# Minibinder design against a SnoaL-like polyketide cyclase

The target is the SnoaL-like polyketide cyclase from Gimesia aquarii.

Target sequence: MSVDEQKSMSRSILELWGSHNTIQTEDLVTANYVSHQQPSPDSSGASTLKREEWEQLLKDFHEAFSEGSVQILSQIAENNLVASRWEFTATQGGDFRGSSSSGKTTTWTGVQTDRYEGGKIAESWVNWDKASFLEGLA

Starting binder sequence: SRRFRDLFRRRFGGGDDREDKRRMLQYLAYQIPMLRQHLRLARRAEQRQPSPATESMISDLASELEDAEEDFIEVARE

The predicted pose of the binder on its target:
Amino acid sequence: MSVDEQKSMSRSILELWGSHNTIQTEDLVTANYVSHQQPSPDSSGASTLKREEWEQLLKDFHEAFSEGSVQILSQIAENNLVASRWEFTATQGGDFRGSSSSGKTTTWTGVQTDRYEGGKIAESWVNWDKASFLEGLA
Amino acid sequence: SRRFRDLFRRRFGGGDDREDKRRMLQYLAYQIPMLRQHLRLARRAEQRQPSPATESMISDLASELEDAEEDFIEVARE
Repeated sequence: MSVDEQKSMSRSILELWGSHNTIQTEDLVTANYVSHQQPSPDSSGASTLKREEWEQLLKDFHEAFSEGSVQILSQIAENNLVASRWEFTATQGGDFRGSSSSGKTTTWTGVQTDRYEGGKIAESWVNWDKASFLEGLA
Repeated sequence: SRRFRDLFRRRFGGGDDREDKRRMLQYLAYQIPMLRQHLRLARRAEQRQPSPATESMISDLASELEDAEEDFIEVARE
């Protein structure tokens, strides 16, 4: 799998969070996919999500946020890893993982690194600017 | 930083300063190692092949890591 194909797939996995995109994961992630997420207030201390838990997070996000869109700011590749710096904008219309509904639009940035195995994403690490996210919802 | 603490308390605070502190430290304790990992990747990629993309990502990640480390120290002092 070429670096350009890996970068394209890393864009696609981030685009899943957009409000008008269908969540289709079979061609993007491995059966044993793991996502390392930043903890949330309702987390029981676990920051690592198995594939099914990550897919449920995607669904919960779509239910709580609307008008969501991602912009890829830059991408780098090293061996079987792709890091994508992104900016996301969305409007919070519902409760999300311990964060009460605000009705407000917020914009925040983050980085996701994806590890490739067998032409699919096997593992991801995600960090994002929680301060900017919270400021927009204040 | 003061901005992070104020925003966190407004959104997630329960009025108990000790519990708010614990939750902020828990968040930062997860964030810092992950930012270090992202930064190590970006620096390794730059060492192999410098580019505007690697330079930009390193600058952004380093700034975020410094902010997170400063926030951790500041919250821990409370």

All structures and binding outcomes described here come from computation, and none has been measured.

1. The first round pairs Arg11Tyr with Ala53Asn. In binder helix 1, Arg11 hydrogen-bonds to target Ser99 and the Ser100 backbone and rests against Leu134; in helix 3, Ala53 grazes target Ser74, Gln75 and Ile76. Predicted affinity falls, so the starting design remains the running best. Tyr11 lies against target Leu134 and Ala138, and Asn53 meets Ser74. The lost hydrogen bonds are a plausible cause, though either mutation could be responsible.

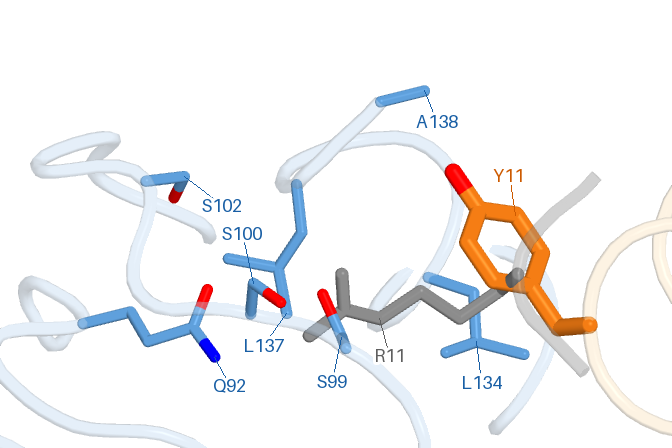
Arg11Tyr near target Ser99, Ser100, Leu134 and Ala138, with the old side chain gray, the new one orange and target residues blue. Throughout, dashed lines are the polar contacts of just the one model drawn; a bond that most other predictions lack is treated as absent in the text.

2. His38Phe and Met57Phe come together. His38, in binder helix 2, contacts target Val111 and Trp125 and hydrogen-bonds to Thr113 and Asn127, while Met57 covers target Ser74, Ile76 and Ala83 through Arg85. The pair lowers predicted affinity and is dropped. The variant cannot be placed reliably on the target, so lost hydrogen bonds and crowding are only possible explanations.

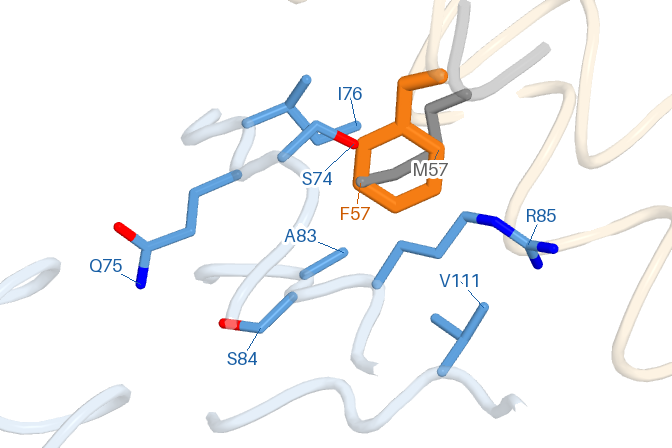
Met57Phe near target Ile76, Ala83 and Arg85.

3. Leu41Phe changes a helix 2 residue that touches target Glu78 and Leu81. Predicted affinity rises sharply, making this the running best. Phe41 keeps both neighbors and adds target Ile76, Ala77 and Ala83. The ring probably fills a largely nonpolar patch that leucine only partly covers.

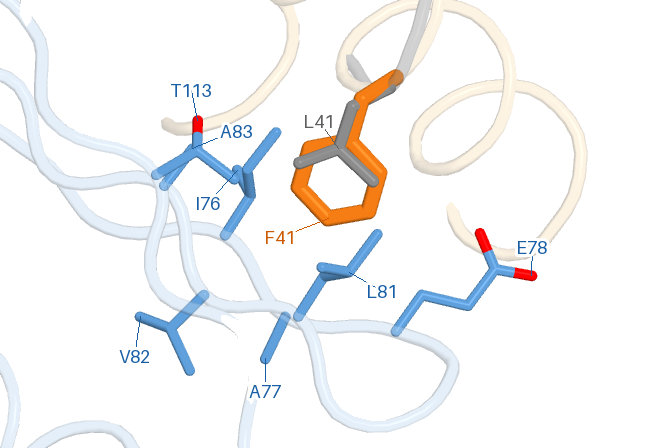
Leu41Phe with target Ile76, Ala77, Glu78, Leu81 and Ala83.

4. This round combines Tyr30Trp and Met34Ser in helix 2. Tyr30 rests on target Gln38 and Pro39, and Met34 on target His36 and Trp125 through Asn127. Predicted affinity rises, and both mutations join Phe41 in the running best. Trp30 spans target Gln37, Gln38, Pro39 and Asn127. Ser34 hydrogen-bonds to that asparagine, which loses its bond to the backbone of binder Gln31. The small serine may make room for the broad indole, but this round cannot apportion the gain.

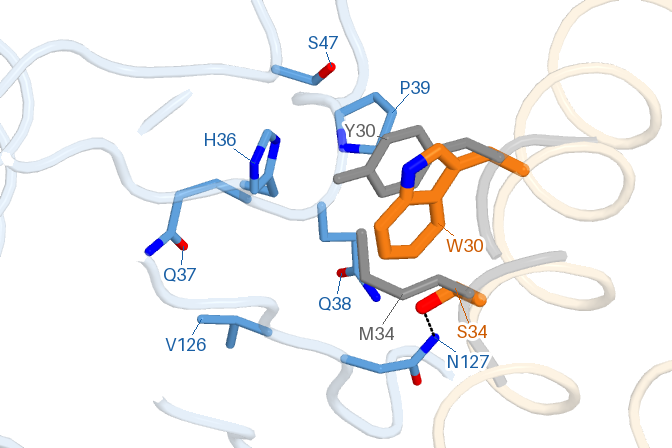
Tyr30Trp and Met34Ser with target Gln37, Gln38, Pro39 and Asn127.

5. Thr54Ala trims a helix 3 side chain lying against target Ile76. Predicted affinity is about the same, and Thr54 stays. Alanine scarcely reaches Ile76, while binder Gln31 regains its backbone bond to target Asn127. The threonine contact may be minor, or the two changes may offset each other.

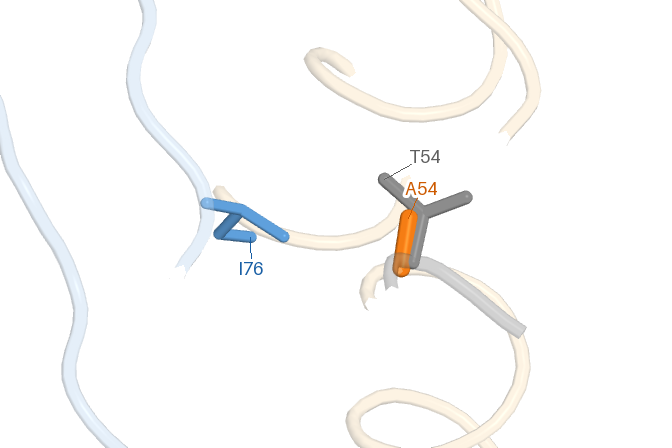
Thr54Ala beside target Ile76.

6. Phe41Tyr adds a hydroxyl to the ring seated among target Ile76, Ala77, Glu78, Leu81 and Ala83. Predicted affinity falls, so Phe41 is kept. Tyr41 hydrogen-bonds to the target backbone at Glu78 and Leu81 but loses packing against Ala77 and Glu78. The new bonds probably fail to repay the cost of stripping water from the hydroxyl and disturbing the ring's fit.

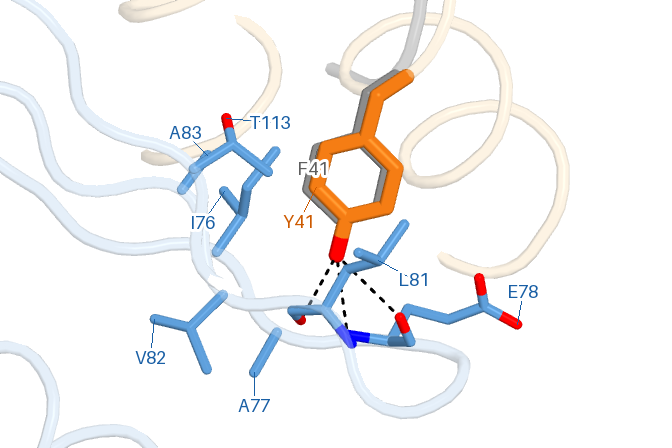
Phe41Tyr with target Ile76, Glu78, Leu81 and Ala83.

7. Met57Arg replaces the helix 3 residue covering target Ile76, Ala83, Ser84 and Arg85. The result is a steep fall in predicted affinity, and Met57 stays. No dependable model of the complex emerges. A positive charge may be poorly tolerated among nonpolar side chains and next to target Arg85.

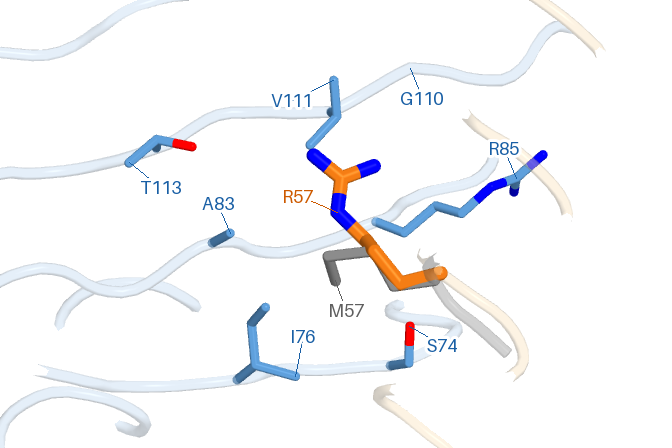
Met57Arg, laid onto the earlier design's pose, near target Ile76, Ala83 and Arg85.

8. Trp30Tyr restores the original residue where tryptophan touches target Gln37, Gln38, Pro39 and Asn127. Predicted affinity falls, and the running best stands. Tyr30 keeps the other neighbors but trades target Asn127 for Ala46. Because binder Ser34 is still present, this isolates a benefit of Trp30, probably its reach across to Asn127.

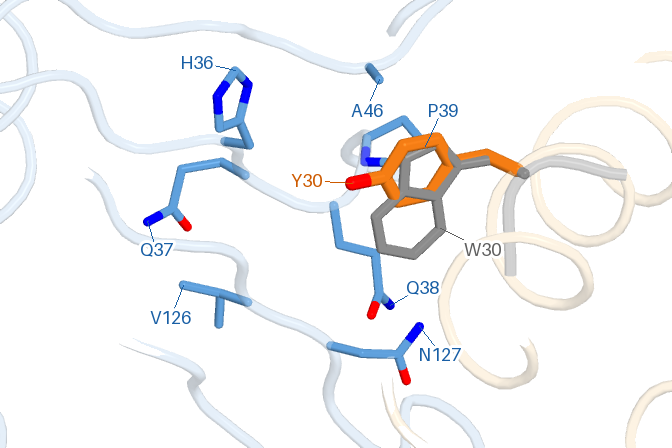
Trp30Tyr with target Gln37, Pro39, Ala46 and Asn127.

9. Leu35Ile moves the branch point of a helix 2 side chain resting on target Asn127. Predicted affinity hardly moves, and Leu35 is retained. Isoleucine only brushes Asn127, suggesting that close packing here contributes little.

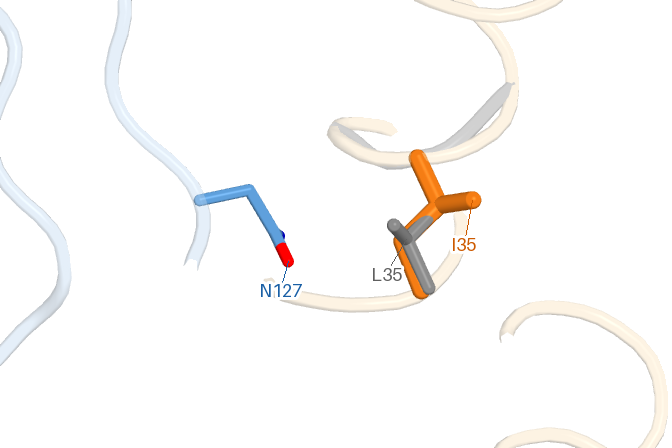
Leu35Ile beside target Asn127.

10. Gln37Phe is paired with Glu64Ala. Binder Gln37 grazes target Trp125. Glu64, in helix 3, forms a salt bridge with target Arg85 and a hydrogen bond with Thr109, but sits near the like-charged Asp129. With predicted affinity about level, neither mutation is kept. Phe37 lies against target Thr113 and Trp125, while Ala64 has no lasting contact. New packing and relieved repulsion may balance the lost bonds, or both mutations may matter little.

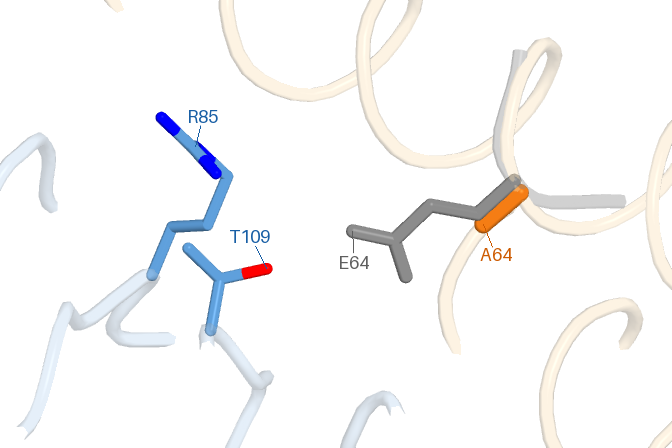
Glu64Ala with target Arg85 and Thr109.

11. Arg44Tyr replaces a helix 2 residue that forms a salt bridge with target Glu78. Predicted affinity holds roughly steady, and Arg44 stays. Tyrosine leans against Glu78 instead, so packing may substitute for the charge pair.

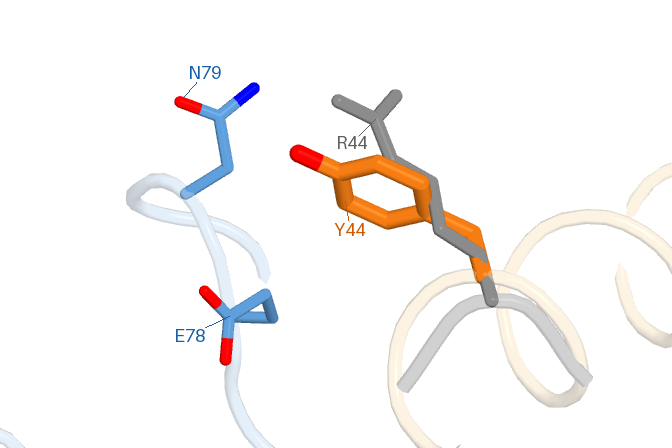
Arg44Tyr with target Glu78 and Asn79.

12. Trp30Arg puts a charged chain where the indole spans target Gln37 through Pro39 and Asn127. The mutation lowers predicted affinity and is set aside. Arg30 touches target Pro39 and hydrogen-bonds to the Ser44 backbone, which apparently does not replace the ring's broad contact.

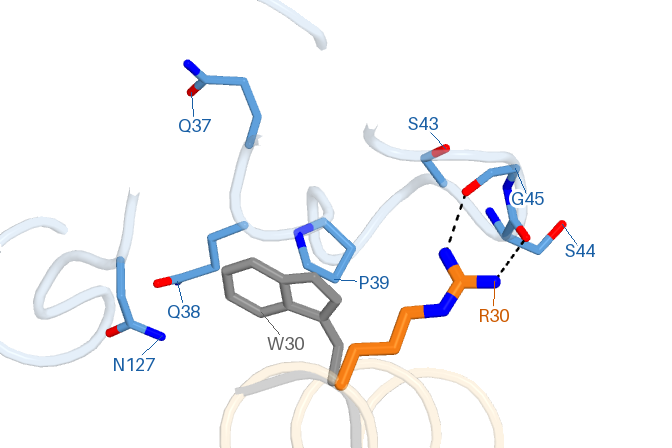
Trp30Arg with target Pro39, Ser44 and Asn127.

13. Trp30Met places a flexible, nonpolar chain at the same site, where tryptophan covers the target's Pro39 region and Asn127. Predicted affinity falls, leaving Trp30 in place. Met30 contacts only target Pro39, suggesting that nonpolar character alone is insufficient.

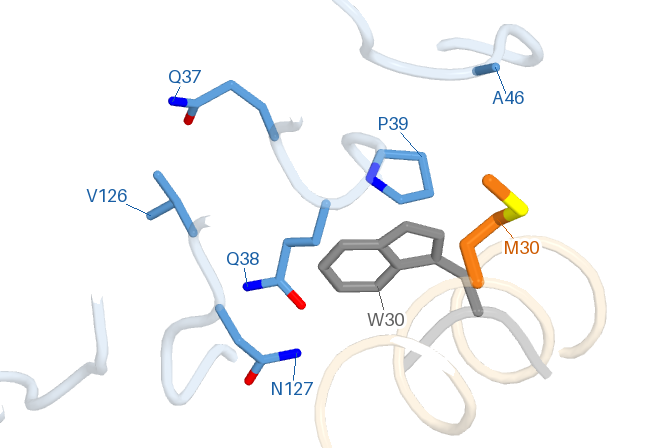
Trp30Met with target Gln38, Pro39 and Asn127.

14. Leu35Gln accompanies Glu64Gln. Leu35 touches target Asn127, and Glu64 bonds to target Arg85 and Thr109 near Asp129. Together they lower predicted affinity, and neither is carried forward. Gln35 still meets Asn127, but Gln64 loses the salt bridge and only skims Thr109. Since round 10 tolerates losing those bonds, the cost may lie in a polar residue at binder position 35, or in the absence of Phe37 to compensate.

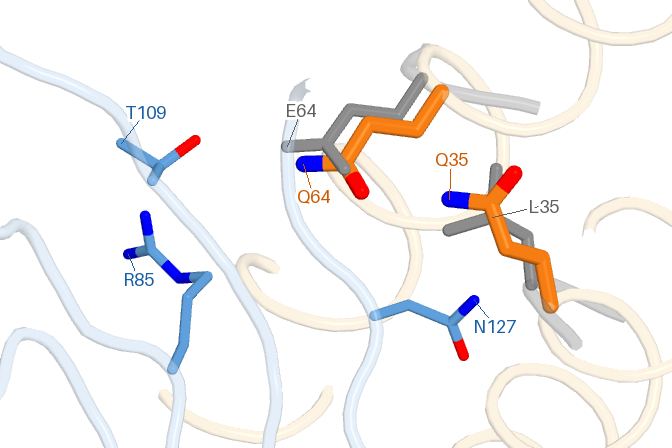
Glu64Gln and Leu35Gln with target Arg85, Thr109 and Asn127.

15. Trp30Leu substitutes a branched chain for the ring lying on target Gln37 through Pro39 and Asn127. A fall in predicted affinity follows, and Trp30 stays. Leu30 reaches only target Pro39 and Gly45, and binder Leu7 and Phe12 also lose contacts. Leucine seems too short to bridge this surface.

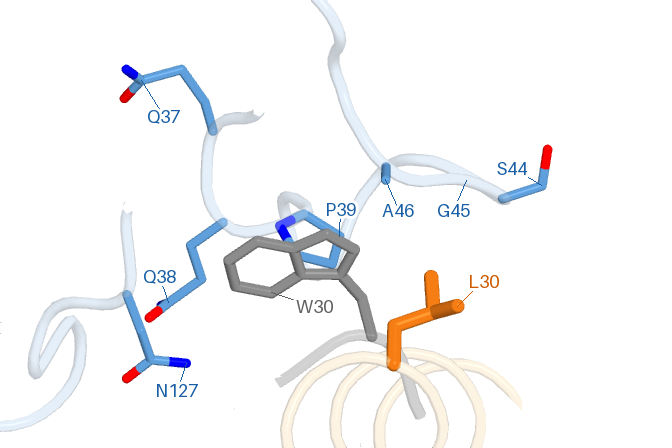
Trp30Leu with target Pro39, Gly45 and Asn127.

16. Arg11Leu changes the residue that hydrogen-bonds to target Ser99 and Ser100 and lies along Leu134 and Leu137. Predicted affinity falls, so Arg11 remains. Leu11 touches target Leu134 and Ala138 without bonding to the serine loop, and binder Leu7, Phe12 and Trp30 lose some packing. As in round 1, a contact with Leu134 appears insufficient without the polar anchor.

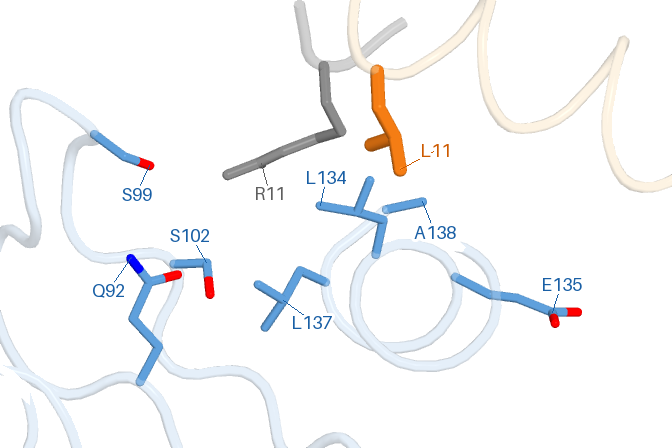
Arg11Leu with target Ser99, Leu134, Leu137 and Ala138.

17. Arg11Ala is combined with His38Tyr. Arg11 holds the target's serine loop, Leu134 and Leu137, while His38 sits on target Val111 through Thr113 and Trp125, hydrogen-bonding to Thr113. Predicted affinity falls sharply, and the pair is discarded. The modelled placement is too uncertain to give contacts. Losing the anchor while crowding the histidine site could explain this, but the effects cannot be separated.

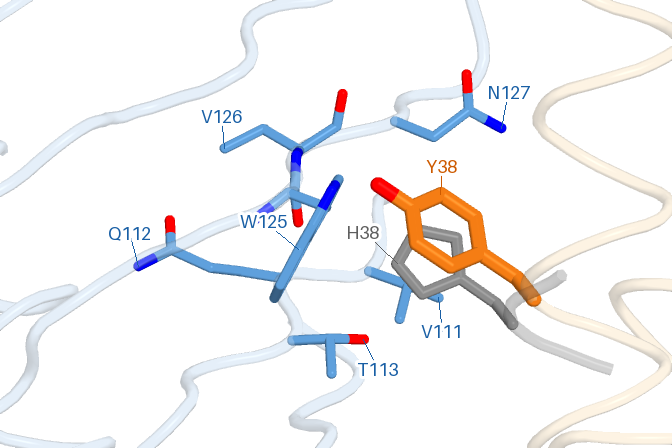
His38Tyr near target Val111, Thr113 and Trp125.

18. Arg48His alters a helix 2 residue that lies against target Glu78 and forms a salt bridge with it. Predicted affinity is essentially unchanged, and Arg48 stays. His48 still touches Glu78 and hydrogen-bonds to it, which appears to be an adequate substitute.

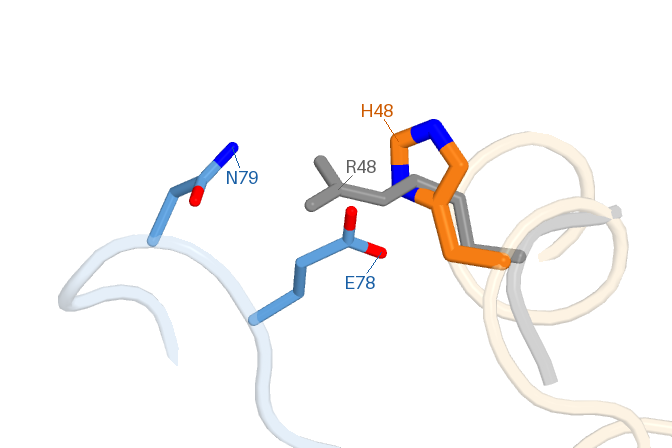
Arg48His with target Glu78 and Asn79.

The best design overall comes from round 4 and carries Tyr30Trp, Met34Ser and Leu41Phe. Its predicted affinity is far above the starting design's, and its interface is modelled with confidence.

Final binder sequence: SRRFRDLFRRRFGGGDDREDKRRMLQYLAWQIPSLRQHLRFARRAEQRQPSPATESMISDLASELEDAEEDFIEVARE

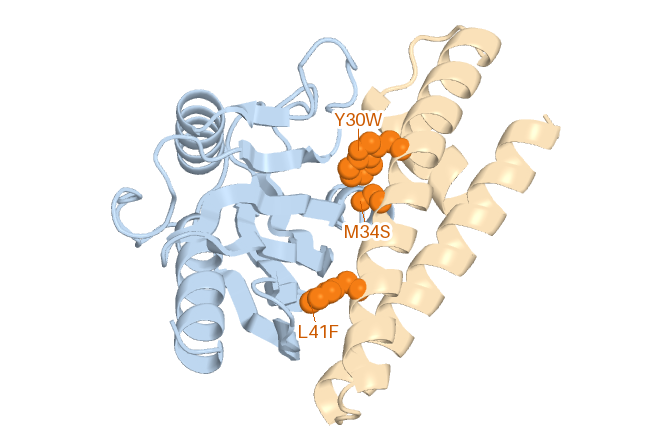
The final complex, with the target pale blue, the binder pale orange and the side chains changed from the start as orange spheres.

The predictions favor two well-fitted aromatic residues on binder helix 2. Phe41, on the target patch around Ile76, Leu81 and Ala83, gives the largest gain and outperforms both leucine and tyrosine. Trp30 bridges target Gln37 through Pro39 and Asn127, a span that tyrosine, arginine, methionine and leucine all fail to cover. Ser34 accompanies it, though its own contribution is unresolved.

The predictions also favor keeping Arg11 for the target's Ser99 and Ser100 loop, and the flexible, uncharged Met57 over target Ile76 and Ala83, where arginine is especially costly. His38 is worth keeping for its fit and its bond to target Thr113, although larger rings there appear only in double mutants.

Binder positions 44, 48 and 54 each tolerate the replacement tried, and position 35 accepts isoleucine, while the evidence at 37 and 64 is ambiguous. Avoid trading broad packing for new hydrogen bonds: both Tyr41 and Arg30 gain bonds to the target backbone yet lower predicted affinity.